# Editing a nanobody against a C-type lysozyme inhibitor domain-containing protein

Target sequence: MRLWGGLVALLMLSPVQAQALSTFTLQCAGRSVMQVSLMGGGMITMAWSGQFYVGHEGGQRHLASGDAVRWFQLQNGDELWRDKARGRDFIAYAGSGRLTPCQAGAEQELKVQPLPRVPG

Starting nanobody, numbered sequentially along the chain: QVQLQESGGGLVQAGGSLRLSCAASAAIFRNSVMGWYRQAPGKERAAAAAASPNGDTTAADSVKGRFTISRDNAKNTVYLQMNSLKPEDTAVYYCAAQTYSSPLILYWGQGTQVTVSS

All structures and changes in binding described here are computed predictions, and none has been confirmed by measurement.

## 1. D56E

With D56E, predicted affinity stays flat. In the parent, this CDR2 aspartate lies against target Y53 and Q75, whereas the longer glutamate keeps only Y53. Its contact with Q75 therefore seems dispensable. The starting design remains the parent.

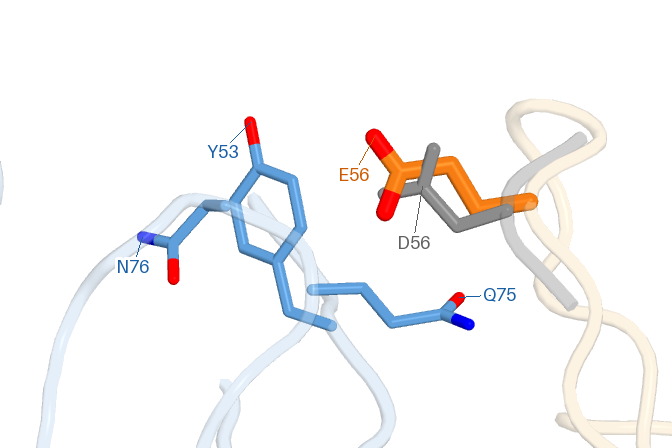
D56E beside target Y53, Q75 and N76, with the old side chain in gray, the new one in orange and target residues in blue. These views use one predicted model apiece and draw its polar contacts as dashes; the discussion ignores those that don't recur across predictions.

## 2. T57I

The computed verdict on T57I is neutral for binding. This CDR2 residue hydrogen-bonds to target Q75 through its backbone, which isoleucine supplies just as threonine does. Binder Q5 gains packing against target V118 without evident benefit, and the edit is not kept.

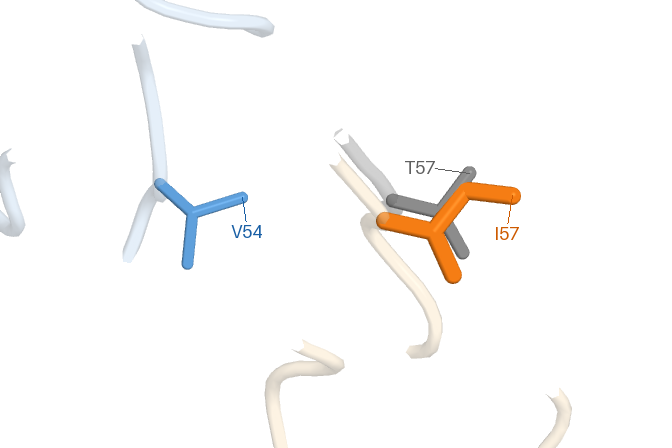
T57I with target V54.

## 3. S52A

As far as binding the target goes, S52A is predicted to be neutral. The CDR2 serine rests against target F52, while alanine only grazes F52 and V54. Binder Q110 also loses its hydrogen bond to the backbone of target L115. The serine hydroxyl appears to contribute little in this parent, which stays unchanged.

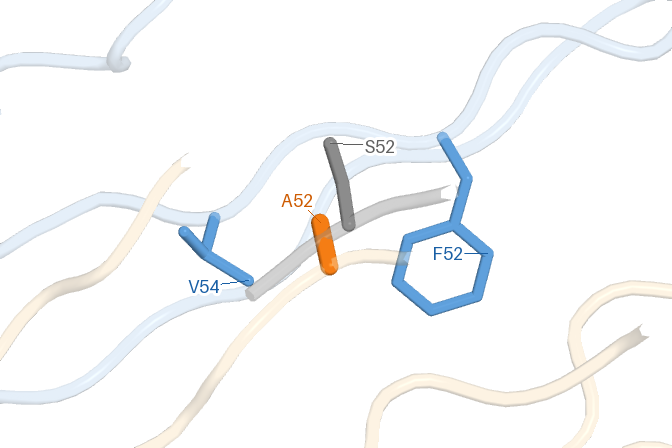
S52A with target F52 and V54.

## 4. S101G

S101G moves predicted affinity up. Neither residue at this CDR3 position makes a lasting contact with the target, so the effect is probably indirect. Binder Q98 gains packing against target T45 and F52, while binder S52 draws back from F52. Glycine permits backbone angles that serine disfavors and may let the loop settle more comfortably. This variant becomes the parent.

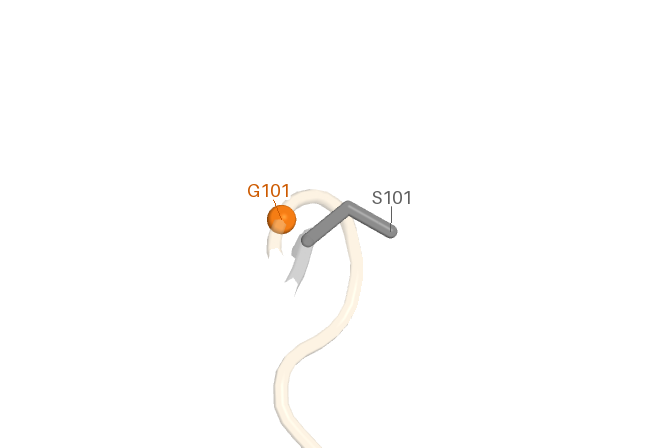
S101G, with no target residue near enough to be drawn.

## 5. I105T

The verdict on I105T is that it destabilizes the modelled binding. The CDR3 isoleucine only brushes target K111 and Q113, and threonine actually sits more closely against Q113. However, binder Q98 loses its new packing against target T45 and F52, suggesting that the smaller, more polar residue shifts the loop unfavorably. Isoleucine stays.

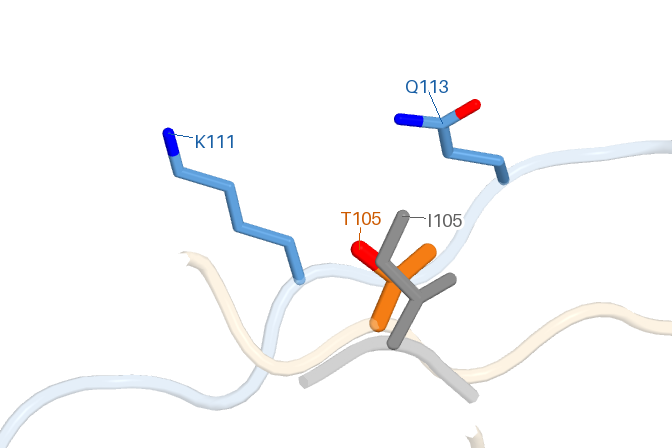
I105T with target K111 and Q113.

## 6. L106F

For binding to the target, L106F is predicted to be detrimental. This CDR3 leucine nestles among target M39, L110 and V112, while its backbone pairs with that of K111 and Q113. Phenylalanine keeps all of this and also reaches target L21, but binder Q98 loses contact with target F52. The hydrophobic patch may admit the ring only at a cost to neighboring packing. The edit is dropped.

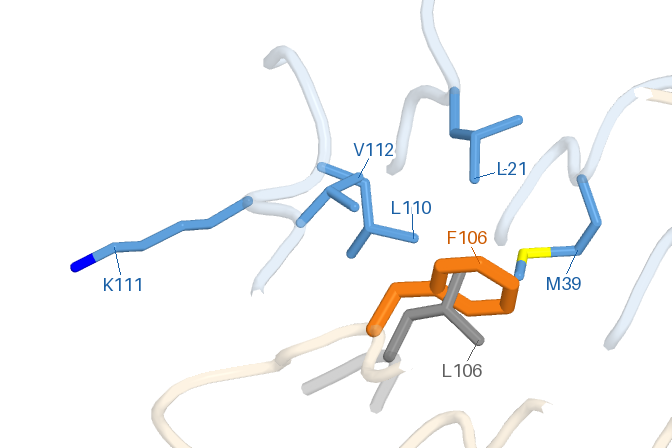
L106F with target L21, M39, L110, K111 and V112.

## 7. S52W

With S52W, predicted affinity falls sharply. In this parent, the serine lightly touches target F52 and V54. The tryptophan variant cannot be placed reliably on the target, so its contacts are unknown. Since alanine is tolerated, a lack of room for the indole is a plausible but uncertain explanation. Serine is retained.

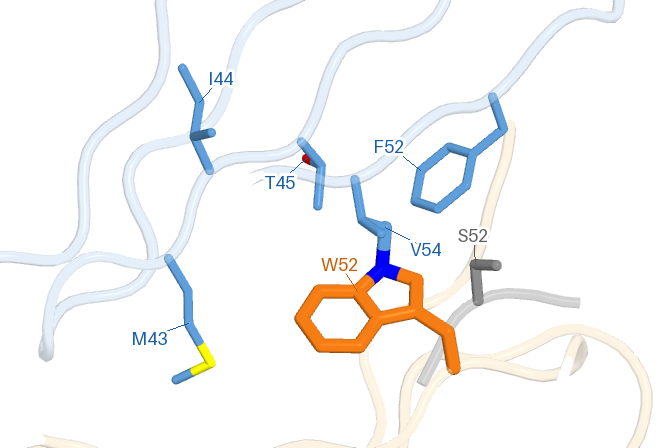
S52W with target M43, I44, T45, F52 and V54.

## 8. S32F

S32F is computed to be destabilizing for binding. The CDR1 serine skims target F52, but phenylalanine finds no stable partner on the target. Binder Q98 loses its hydrogen bond to target S37 and its packing against T45, although binder W108 gains contact with target P114. The added bulk may disturb CDR3, and the parent stands.

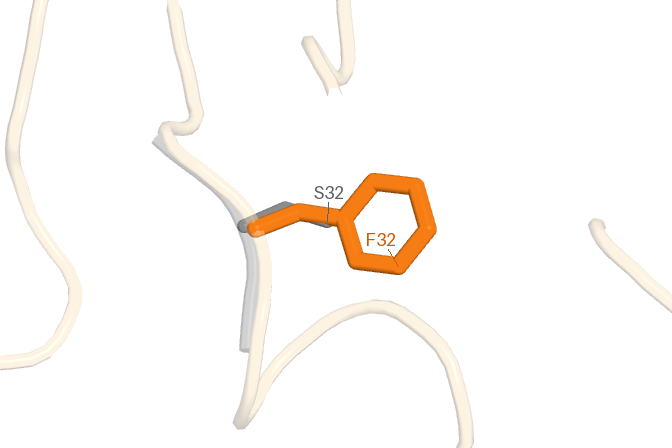
S32F, with the old binder laid onto the new pose and no target residue near enough to be drawn.

## 9. Q98L

As far as predicted binding goes, Q98L is strongly beneficial. The CDR3 glutamine hydrogen-bonds to target S37 and T45 and lies against M39, T45 and F52. Leucine gives up those bonds and the F52 contact, keeps its packing against M39 and T45, and reaches L110.

Target M39 and L110 also meet binder L106, so the new leucine probably extends a hydrophobic cluster while avoiding the cost of stripping water from an amide. Elsewhere, binder V33 leaves target F52, binder S52 gains packing against that residue and a hydrogen bond to its backbone, and binder D56 gains contact with target Y53. The parent is now S101G+Q98L.

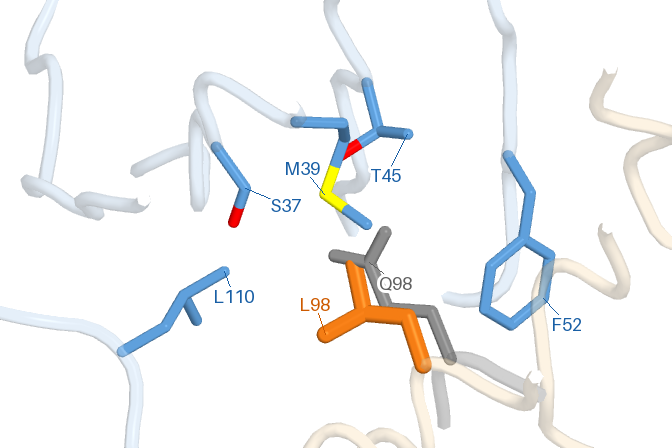
Q98L with target S37, M39, T45, F52 and L110.

## 10. L104P

L104P sends predicted affinity up. At this CDR3 position, leucine touches target T23, Q35 and L110, and proline retains only T23 and Q35. Because proline restricts the backbone, it may prearrange the adjacent stretch that pairs with the target.

The binder's N-terminus also shifts: Q1 forms a backbone hydrogen bond with target V118, V2 moves from target L115 to R117, and Q3 takes up L115. These changes may contribute, although binder A47 loses contact with target M43 and binder Y100 loses a hydrogen bond to target T45. The parent becomes S101G+Q98L+L104P.

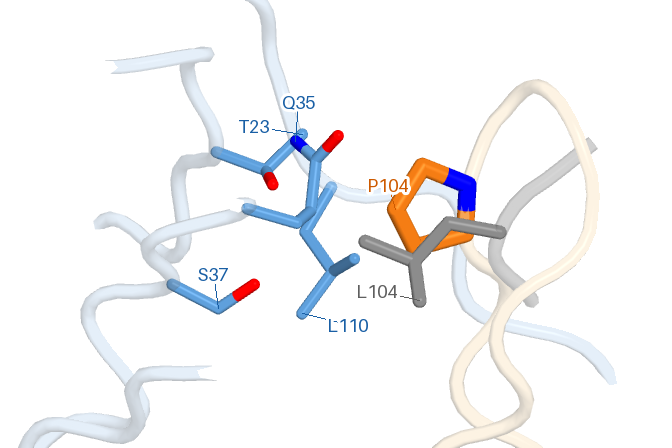
L104P with target T23, Q35, S37 and L110.

## 11. L106W

The computed verdict on L106W is strongly destabilizing for binding. Tryptophan preserves leucine's packing against target M39, L110 and V112 and its backbone pairing, so its own contacts do not explain the drop. Other contacts rearrange, with binder Y100 losing target Q35, for example. Taken with L106F, the result suggests a site sized for leucine that is increasingly strained by larger rings. Leucine stays.

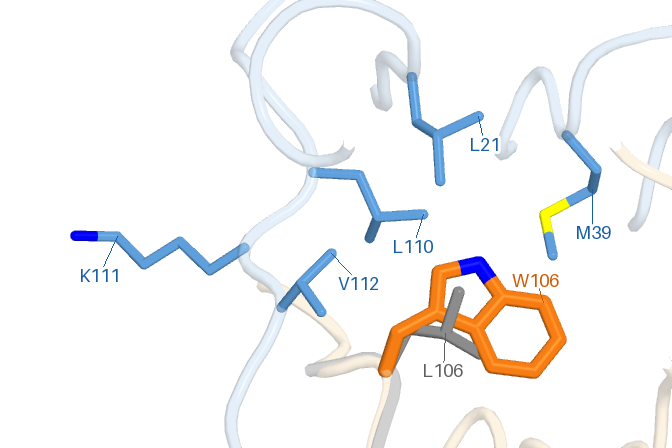
L106W with target L21, M39, L110, K111 and V112.

## 12. Y107S

Where binding is concerned, Y107S is expected to be highly detrimental. The CDR3 tyrosine lies across target Q113 and L115, whereas serine scarcely reaches Q113. Its neighbors, binder L106 and W108, both pair with the target backbone, and the ring probably covers and braces that pairing. The edit is discarded.

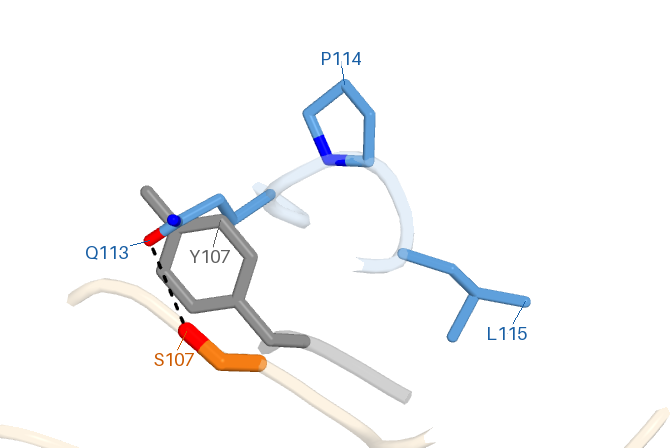
Y107S with target Q113, P114 and L115.

## 13. L98F

L98F brings predicted affinity steeply down. Phenylalanine retains leucine's contacts with target M39 and L110 but exchanges T45 for S37, and the N-terminal contacts gained in round 10 disappear. Hydrophobicity alone seems insufficient here: the rigid ring probably fits poorly in a space that suits a smaller, branched side chain. The parent keeps L98.

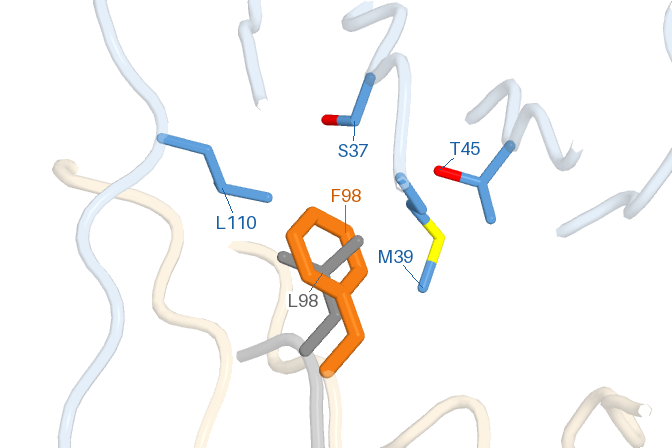
L98F with target S37, M39, T45 and L110.

## 14. T57L

T57L is modelled as destabilizing for binding. The backbone hydrogen bond to target Q75 survives, but other contacts shift, with binder D56 losing its bond to the backbone of target V54 and binder S52 leaving target Y53. Threonine and the tolerated isoleucine both branch at the β-carbon, which may support the local conformation better than leucine does, although isoleucine was tried in an earlier parent. Threonine is kept.

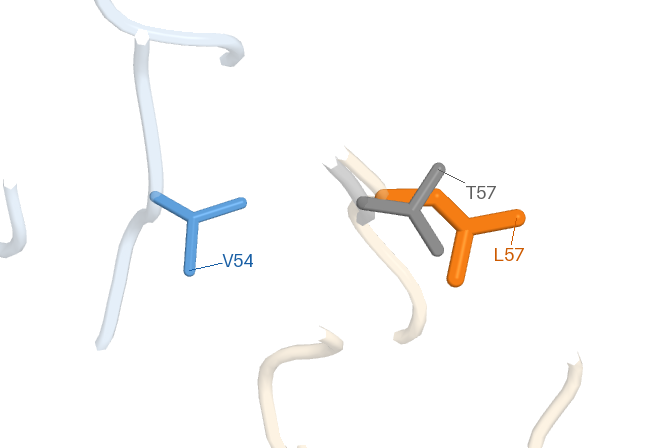
T57L with target V54.

## 15. I28D

In terms of binding the target, I28D is predicted to be neutral. The CDR1 isoleucine touches target L115, while aspartate makes no persistent contact. The binder's N-terminus rearranges and its V2 returns to target L115, perhaps compensating. The parent is unchanged.

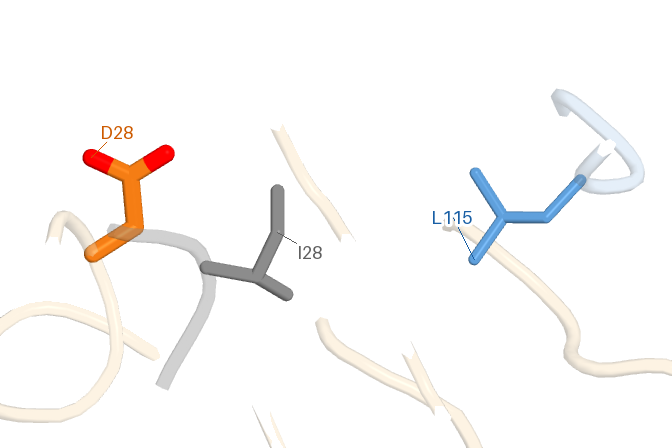
I28D with target L115.

## 16. N54G

N54G leaves predicted affinity flat. The CDR2 asparagine hydrogen-bonds to the backbone of target F52, and glycine loses this link. Binder N31 and S52 also release F52, but binder V33 gains packing against target F52 and V54, and binder A47 against target M43. These exchanges may roughly cancel. The edit is not carried forward.

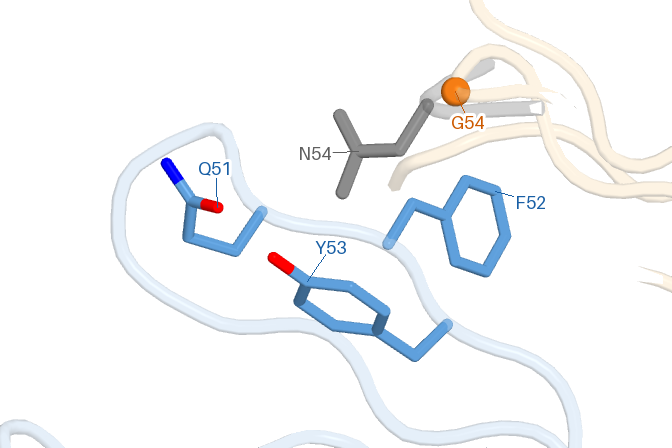
N54G with target Q51, F52 and Y53.

## The resulting design and the target's preferences

The best design is S101G+Q98L+L104P. It is predicted to bind far better than the starting nanobody, and its interface is modelled with confidence.

Final sequence: QVQLQESGGGLVQAGGSLRLSCAASAAIFRNSVMGWYRQAPGKERAAAAAASPNGDTTAADSVKGRFTISRDNAKNTVYLQMNSLKPEDTAVYYCAALTYGSPPILYWGQGTQVTVSS

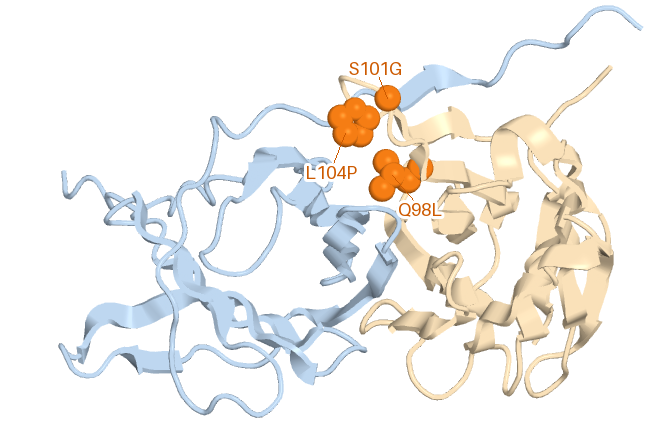
The whole final complex, with the target in pale blue, the binder in pale orange and the side chains that differ from the start as orange spheres.

The predictions favor a binder whose CDR3 fits closely against the hydrophobic patch formed by target M39, L110 and V112. Leucine is the best residue tried at binder positions 98 and 106, and aromatic replacements are disfavored at both. Binder L106 and W108 pair with the backbone of target K111, Q113 and L115, and the tyrosine between them is much preferred to serine. Nearby, the predictions favor glycine at 101, proline at 104 and isoleucine over threonine at 105, probably for their effects on loop shape.

Around target F52, Y53 and Q75, the binder tolerates several modest edits, though none improves predicted binding. Binder positions 32 and 52 are best kept small, and position 57 appears to prefer a β-branched residue. Overall, the predictions favor well-fitted aliphatic packing and a suitably shaped CDR3 over added bulk.